# Mutational analysis of a nanobody designed against terminase

Terminase target (possibly a single domain): MAPSNLDTAPSDPDMAAPTDDATARAQRLQAANINPRTGLATDYLNHFNEAIMLLEMIPDMPDCAEDFLDWQPLSYRDHFAASNFKARELAISAYEQSDGALRAEFDSITNTMTSILIAVGDAMRDSKQDVTRTTLAEQATGWVKPLLTLAGSIINGANDEADIDQIMNQQAP

Starting nanobody: DVQLQASGGGSVQAGGSLRLSCVASQNISSLPIIGWYRQVPGSQRERVALIIGDVETYAGSVEGRFTISRDNAKNSIYLQMNNLKPEDSAVYYCRAIRLNDYWGQGTQVTVSS

Predicted starting complex, target first:
């Protein structure tokens, strides 16, 4: 029995229709709350929202500064690796296979949030005065909350042209 | 992008003074966080002094000896280092945090006993 040889020329090698494997992958991502277009999950943003919620409490409840100081930064990969998220391996894989330019833009924003939160925490460790800690908390939330919103827009694939430089300039002392 | 150019390092004897400068390529008055870090080979960079919005903050090891300042008109950040000790020997890096983490190229400070 001779082997079958389908002599069909590809119509356009640059434009392939989604395969059944690609559709199945998109359905697995959607079911795990991972955006199937971007490969990014909003669950990672909860990591930052924990820090923001604690910062927002500090002006009224100064003792929350100590809880904020216990917050530890995690990369996207380390967040999911340390979690009980059932699809954590899928979340890591999808992030690592995501579009390189998209991932770089997302990482730039989340690394900036991380750097701000770490620097603010270090300053609170140096000064334990409630008034100083309140000023730091209010400044940090002002910078980080808009960045969190922008990171969420990238996960959802929205074309958000908001100028992040304007956000940072509006927070000048 | 913010480019940072650090200068002013050198060799001094213990008890001496140095003034470090860092010139930014962009307006620094709106930057959330600016300041100085240092690194000894084989160690992680450690915070020395930062300006966070309106708050100046110092590592405990340098408080009272070092003063951070800025000149918005010159787009410059300074670190005045007085009463230097051998343990202050390091490469000093200026840093700015805005859209990304920006680092200067570093300037060596060497304090001999």
């Amino acid at each position: 029995m001779a082997p079958s040889n389908l002599d069909t020329a590809p119509s356009d090698p640059d434009m392939a229709a989604p395969t059944d494997d690609a559709t199945a992958r998109a359905q697995r991502l959607q079911a795990a709350n991972i955006n199937p277009r971007t490969g990014l999950a909003t669950d990672y943003l909860n990591h930052f929202n924990e820090a923001i919620m604690l910062l927002e409490m500090i002006p009224d409840m100064p003792d929350c500064a100590e809880d904020f100081l216990d917050w530890q930064p995690l990369s996207y990969r380390d967040h999911f690796a340390a979690s009980n998220f059932k699809a954590r391996e899928l979340a890591i894989s999808a992030y690592e296979q995501s579009d390189g330019a998209l991932r770089a833009e997302f990482d730039s924003i989340t690394n900036t949030m991380t750097s701000i939160l770490i620097a603010v925490g270090d300053a609170m460790r140096d000064s334990k005065q409630d008034v100083t800690r309140t000023t730091l908390a209010e400044q940090a939330t002002g910078w980080v909350k808009p960045l969190l919103t922008l990171a969420g827009s990238i996960i959802n694939g929205a074309n958000d042209e908001a100028d992040i430089d304007q956000i940072m300039n509006q927070q000048a002392p | 992008d913010v480019q940072l150019q650090a200068s002013g390092g050198g060799s001094v004897q213990a008890g001496g003074s140095l003034r470090l400068s860092c010139v930014a390529s962009q307006n620094i008055s709106s930057l959330p966080i600016i300041g100085w870090y240092r690194q000894v080979p084989g160690s992680q960079r450690e915070r020395v002094a930062l300006i966070i919005g309106d708050v100046e903050t110092y590592a405990g090891s340098v408080e009272g000896r070092f003063t951070i300042s800025r000149d918005n008109a010159k787009n410059s950040i300074y670190l005045q280092m007085n009463n230097l000790k051998p343990e202050d020997s390091a490469v000093y890096y200026c840093r700015a945090i805005r859209l990304n983490d920006y680092w200067g190229q570093g300037t060596q400070v060497t304090v001999s006993s």

The starting design lay against a largely helical site. Its CDR1 and CDR2 loops covered the target's Ile116, Ala119, Val120, Leu136 and Trp143, while CDR3 reached Ser108, Thr112, Ser115, Ile164 and Asp165. Framework Arg47 paired with target Asp126. All structures and binding outcomes were computed, not measured. Numbering is sequential along each chain rather than by an antibody scheme, and mutations always refer to the nanobody.

Step 1. Predicted binding by the Ile52Ser/Arg98Asn variant resembled that of the running best, which was kept. In CDR2, Ser52 exchanged packing on target Ala119, Val120, Leu136 and Trp143 for a backbone hydrogen bond to Gln139. In CDR3, Asn98 lost the salt bridge to Asp165. Apparently neither original contact was indispensable.

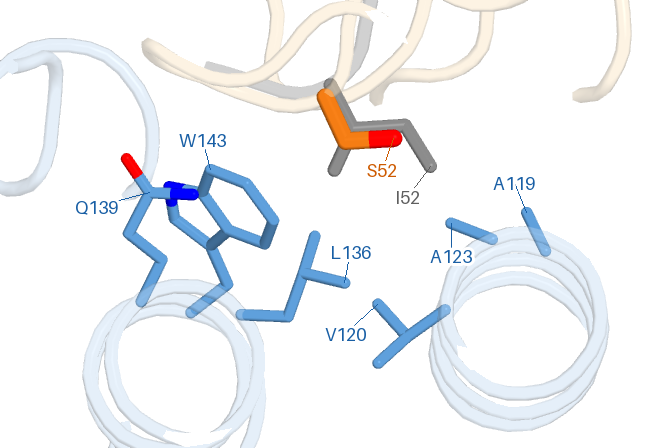
Ile52Ser near target Leu136, Gln139 and Trp143, with the old side chain gray, the new one orange and target residues blue. Here and below, any dashes link polar atoms that lie close in one sampled model; the discussion ignores those that don't recur across predictions.

Step 2. The assessment of Leu50Tyr/Leu99Ile was a probable loss in predicted affinity. Tyr50 in CDR2 packed on target Ala119, but Ile99 in CDR3 lost packing on Ile164 and a backbone hydrogen bond to Ser108, perhaps because its branching fitted less well.

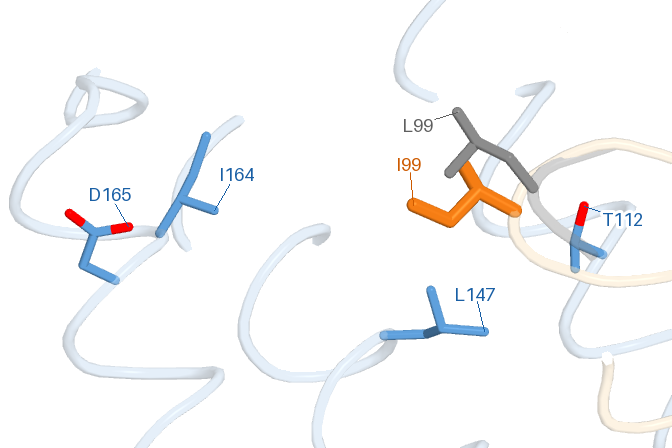
Leu99Ile with target Thr112, Leu147, Ile164 and Asp165.

Step 3. For modelled binding, Pro32Ala/Ile52Tyr/Ala59Val/Asp101Gln was harmful. Tyr52 made broader contact, including a hydrogen bond to the target's Ile116 backbone. However, Ala32 in CDR1 lost Met168, and Gln101 in CDR3 lost the hydrogen bond to Ser115, losses that may have outweighed it.

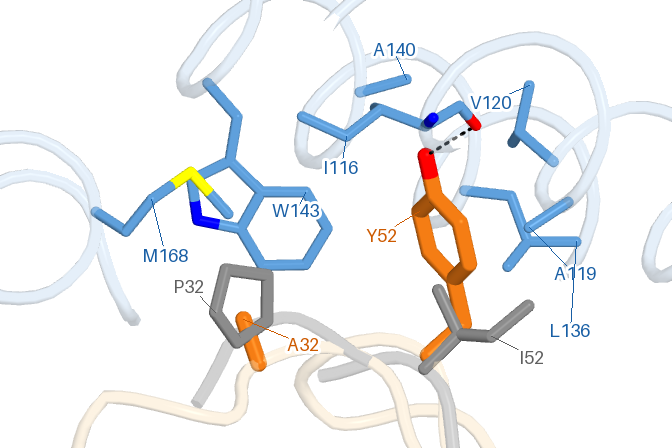
Ile52Tyr and Pro32Ala with target Ile116, Leu136, Trp143 and Met168.

Step 4. Predicted binding by Ile33Asp/Ile52Leu/Gly53Tyr/Asp54Arg trailed the running best by far, and no reliable complex emerged. Placing a charge where CDR1's Ile33 had met target Ile116 and Ala119 was one plausible cause, and added bulk at CDR2 position 53 another.

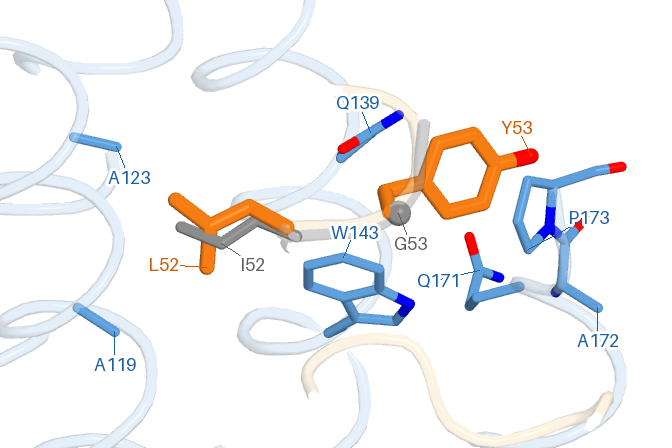
Ile52Leu and Gly53Tyr, laid onto the earlier design's pose, near target Ala119, Gln139 and Trp143.

Step 5. Pro32Trp/Tyr58His was judged a probable gain in predicted affinity and became the running best. Trp32 gave up proline's packing on target Trp143 and Met168 without finding a stable partner, and His58 in CDR2 remained peripheral. The mutated residues' contacts did not explain the gain, although neighbouring Leu31 and Ile33 newly engaged the target's Trp143.

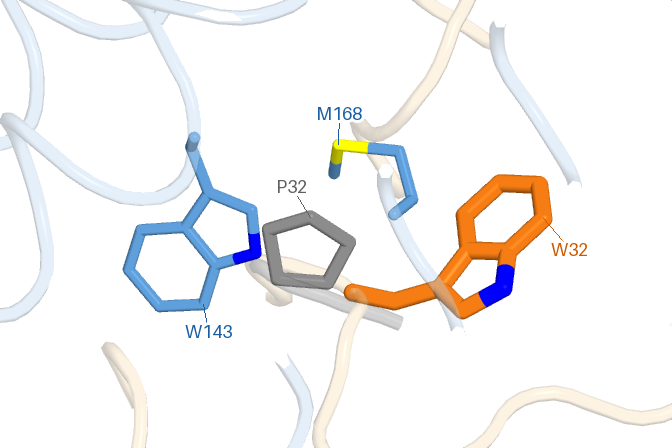
Pro32Trp with target Trp143 and Met168.

Step 6. For modelled binding, Ser30Arg/Leu99Tyr was beneficial, and it was carried forward. Arg30 in CDR1 had no persistent contact, while Tyr99 kept the backbone hydrogen bond to target Thr112 but left Ile164. The benefit may have been indirect, since the nanobody's Trp32 now settled its large ring against Ile116 and Trp143.

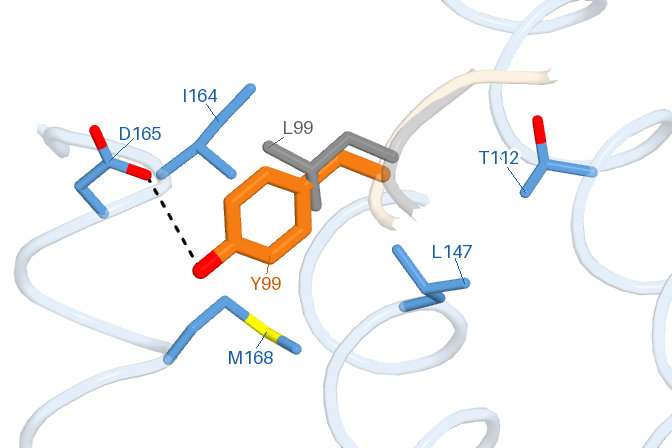
Leu99Tyr with target Thr112, Leu147, Ile164 and Met168.

Step 7. Predicted binding by Leu31Phe/His58Tyr/Arg98Tyr/Asn100Arg surpassed that of the running best, which it replaced. Arg100 traded a hydrogen bond to target Ser108 for salt bridges to Glu161 and Asp165 and packing on Ile164, a natural match for a long, positive side chain. Tyr98 packed on Met168, and the existing Tyr99 reached Leu150 and Ile167. Phe31 and the restored Tyr58 had little or no contact, so CDR3 was the likelier source of the gain.

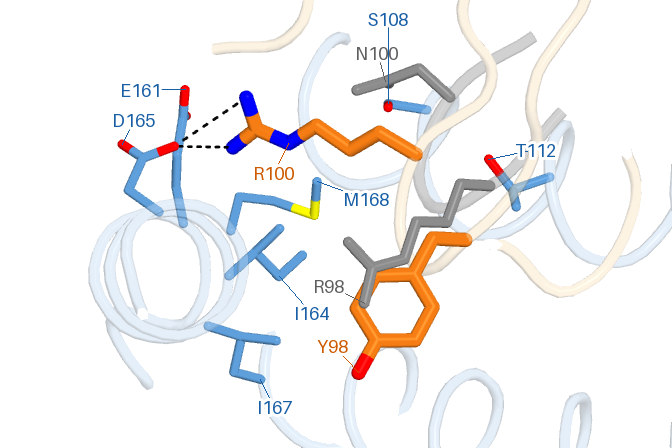
Asn100Arg and Arg98Tyr with target Glu161, Ile164, Asp165 and Met168.

Step 8. The assessment of Ile33Tyr/Arg95Asn was a large loss in predicted affinity. The nanobody shifted, with Tyr33 meeting target Ala119 instead of Ile116 and Trp143. In CDR3, the shorter Asn95 lost the hydrogen bond to Ser115. Either change could have unseated the interface.

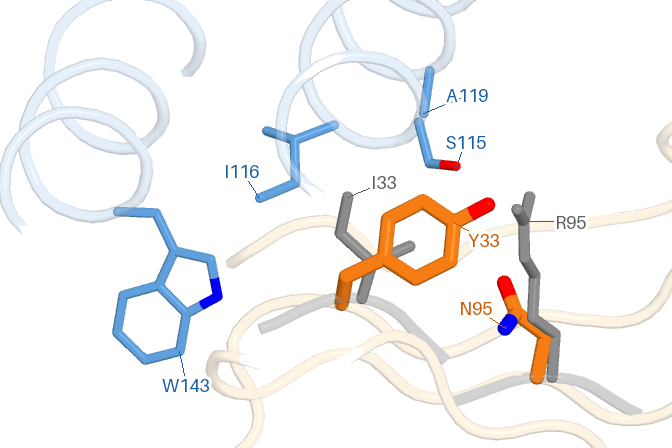
Ile33Tyr and Arg95Asn with target Ser115, Ile116, Ala119 and Trp143.

Step 9. For modelled binding, Leu50Ile/Thr57Val was harmful. Ile50, like leucine, only grazed target Ala119. Val57 in CDR2 still packed on Ala123 but lacked threonine's hydroxyl, and the resulting loss of a hydrogen bond to Asp126 may have mattered.

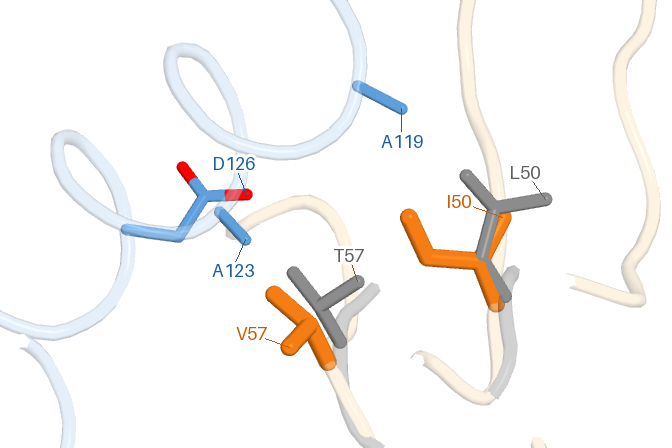
Thr57Val and Leu50Ile with target Ala119, Ala123 and Asp126.

Step 10. Predicted binding by Arg30Lys/Phe31Ala/Trp32Phe/Arg100Gly fell short of the running best. Phe32 preserved tryptophan's packing, but Lys30 lost arginine's contacts with target Ala172 and the Met168 backbone. Gly100 forfeited the salt bridges, suggesting that the two arginines were the costlier losses.

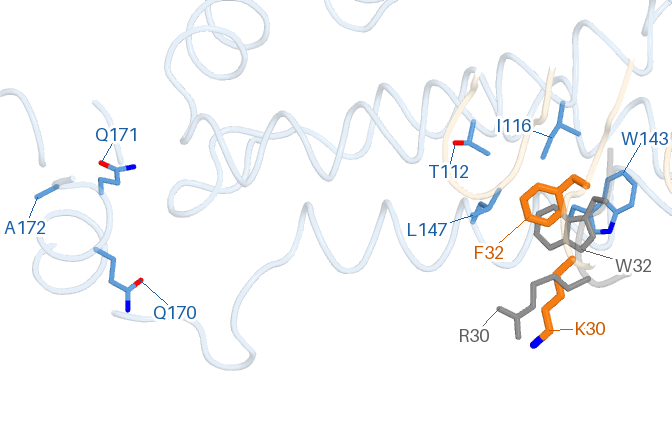
Trp32Phe and Arg30Lys with target Ile116, Trp143, Leu147 and Ala172.

Step 11. Leu50Asn/Gly53Leu was judged likely to lower predicted affinity. Asn50 remained marginal, and Leu53 added packing on target Gln139 and Trp143. Its neighbour Ile52, however, lost Val120 and a backbone hydrogen bond to Gln139, as though the new side chain had displaced the loop.

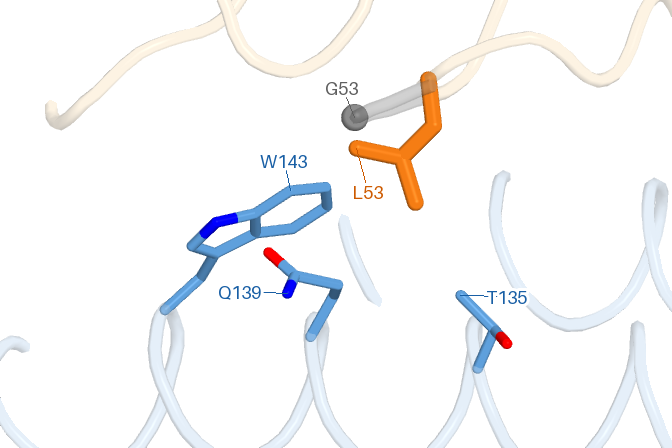
Gly53Leu with target Thr135, Gln139 and Trp143.

Step 12. For modelled binding, Trp32Leu/Gly53Leu/Arg95Tyr/Tyr99Leu was severely harmful. The pose moved, Tyr95 lost the hydrogen bond to target Ser115, and Leu99 abandoned Pro146, Leu147, Leu150 and Ile167 for Thr112 and Ile164. Leu32 also left Leu147, while Leu53 again met Gln139. No single cause could be separated.

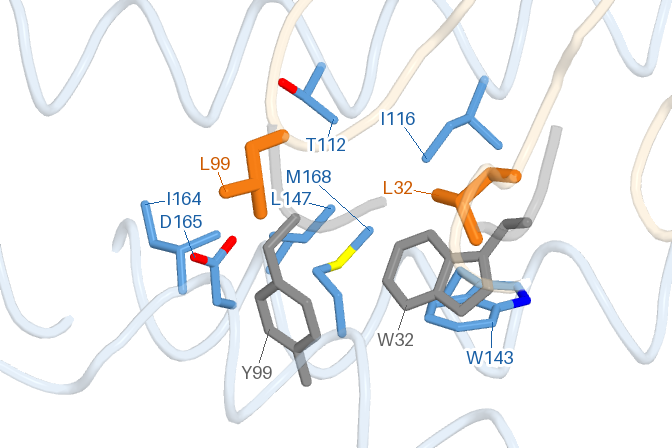
Tyr99Leu and Trp32Leu with target Ile116, Trp143, Leu147 and Ile164.

Step 13. Predicted binding by Ser29Asn/Thr57Pro/Tyr99Asn/Asp101Glu trailed that of the running best. Asn29 made no lasting contact, and Glu101 retained the hydrogen bond to target Ser115. More plausible causes were Pro57, which could not hydrogen-bond to Asp126, and the small, polar Asn99, which left the hydrophobic patch around Leu147.

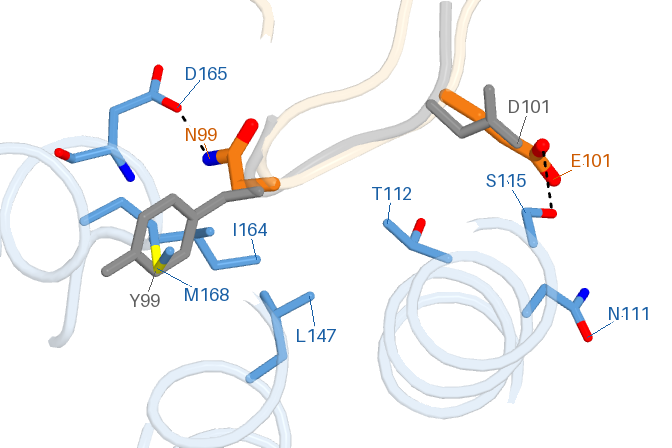
Tyr99Asn and Asp101Glu with target Ser115, Leu147, Ile164 and Met168.

Step 14. The assessment of Tyr58Phe/Tyr102Phe was no real difference in predicted affinity, and it was not retained. Both positions lay at the periphery, where their hydroxyls seemed dispensable. The nanobody's Tyr99 exchanged target Leu147 and Leu150 for a hydrogen bond to Asp165 without evident cost.

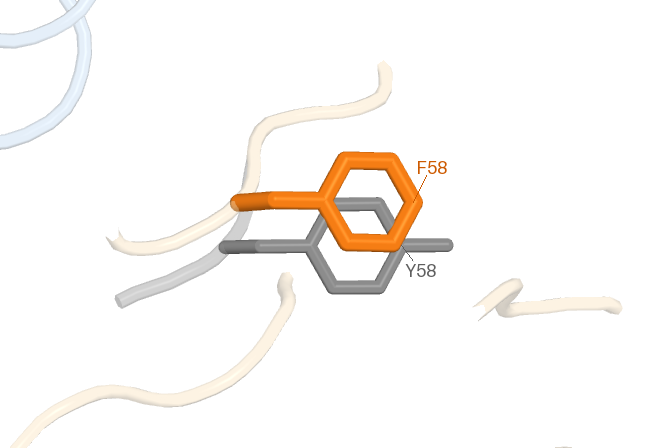
Tyr58Phe, with no target residue close enough to be drawn.

Step 15. For modelled binding, Ser29Leu/Ile97Arg/Arg100Asn/Tyr102Met was detrimental. The nanobody moved, and Arg97 in CDR3 hydrogen-bonded to target Ser115 in place of isoleucine's packing on Ile116. Asn100, like Leu29 and Met102, had no stable partner, so the missing salt bridges may again have contributed.

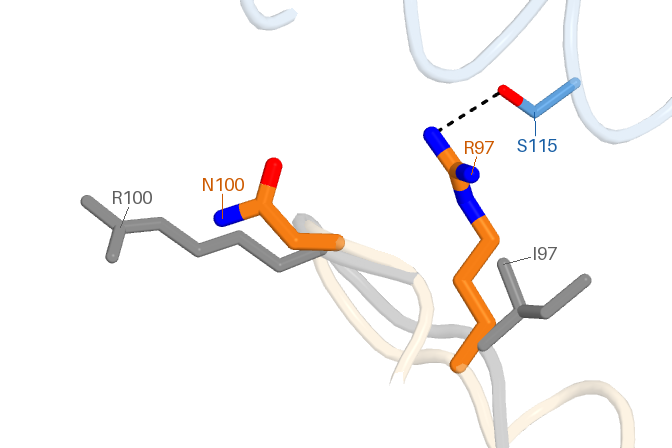
Ile97Arg and Arg100Asn near target Ser115, with the old binder laid onto the new pose.

Step 16. Predicted binding by Ile52Val/Tyr102Gln resembled that of the running best, which stood. Val52 covered the same hydrophobic target residues as isoleucine and added Ala123, though it lost the backbone bond to Gln139. Gln102 merely brushed Met168. A smaller residue again seemed acceptable at position 52.

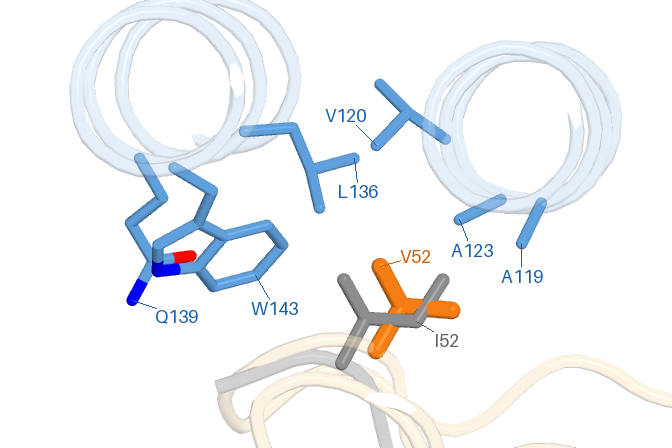
Ile52Val with target Ala119, Val120, Leu136 and Trp143.

Step 17. Gly53Arg/Tyr102His was judged a probable loss in predicted affinity. His102 stayed marginal, whereas Arg53 packed on target Gln139 and Trp143, and the nanobody's Ile52 lost its backbone bond to Gln139. Since position 102 had tolerated other changes, crowding at 53 was the likelier explanation.

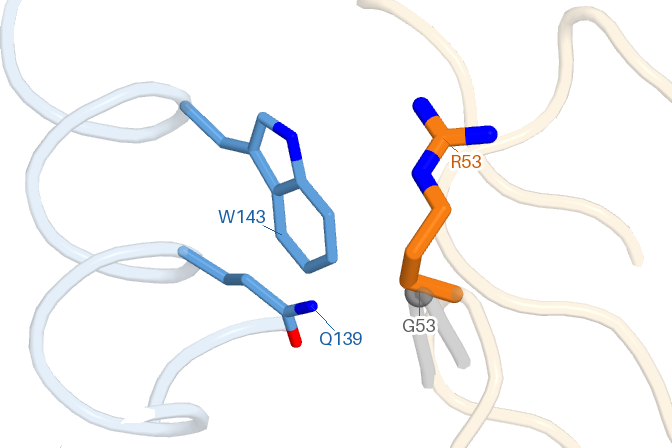
Gly53Arg with target Gln139 and Trp143.

Step 18. For modelled binding, Tyr98Trp/Asp101Asn was inconsequential, and it was not adopted. Trp98 extended from target Met168 to Ala172, and Asn101 hydrogen-bonded to Thr112 as well as Ser115, suggesting that aspartate's charge was unnecessary. Losses at the nanobody's Arg30 and Tyr99 may have offset these additions.

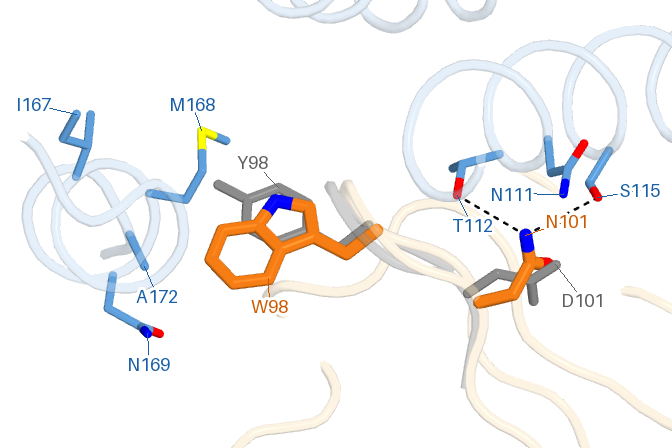
Tyr98Trp and Asp101Asn with target Thr112, Ser115, Met168 and Ala172.

The best design overall was that of step 7, carrying Ser30Arg/Leu31Phe/Pro32Trp/Arg98Tyr/Leu99Tyr/Asn100Arg. Its interface was modelled confidently, and its predicted binding far exceeded that of the starting nanobody.

Final nanobody: DVQLQASGGGSVQAGGSLRLSCVASQNISRFWIIGWYRQVPGSQRERVALIIGDVETYAGSVEGRFTISRDNAKNSIYLQMNNLKPEDSAVYYCRAIYYRDYWGQGTQVTVSS

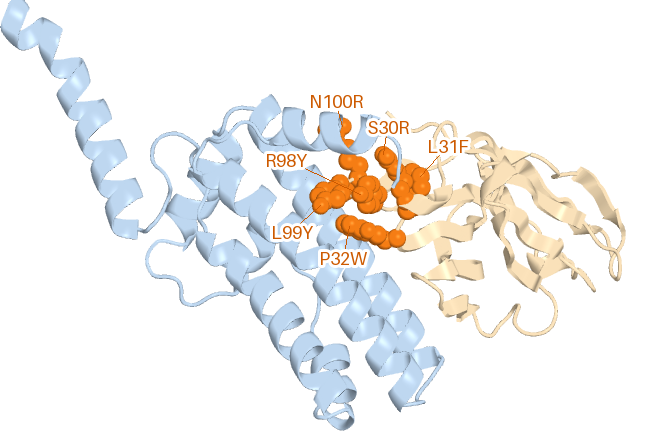
The final complex, with the target pale blue, the nanobody pale orange and side chains that differ from the start shown as orange spheres.

Because mutations were always combined, the preferences of individual positions remained inferences. The predictions favored hydrophobic coverage of the target's Ile116, Trp143 and Leu147 by Trp32, Ile33 and Ile97, with an aromatic residue at 98 against Met168 and tyrosine at 99 near Leu150 and Ile167. Around this core, they favored Arg100 against Glu161 and Asp165, Arg95 and a short hydrogen-bonding residue at 101 against Ser115, Thr57 against Asp126, and Arg30 near Ala172. Framework Arg47 paired with Asp122 and Asp126 but was never varied. Position 52 accepted smaller side chains, and 58 and 102 appeared permissive.

The changes to avoid, on these predictions, were bulky replacements for Gly53, a charged or aromatic residue at 33, and loss of Arg95 or Arg100. Every variant replacing Leu50 also fared worse, although its contacts did not show why. Additional contact alone did not reliably raise predicted affinity, particularly when neighbouring residues lost their own.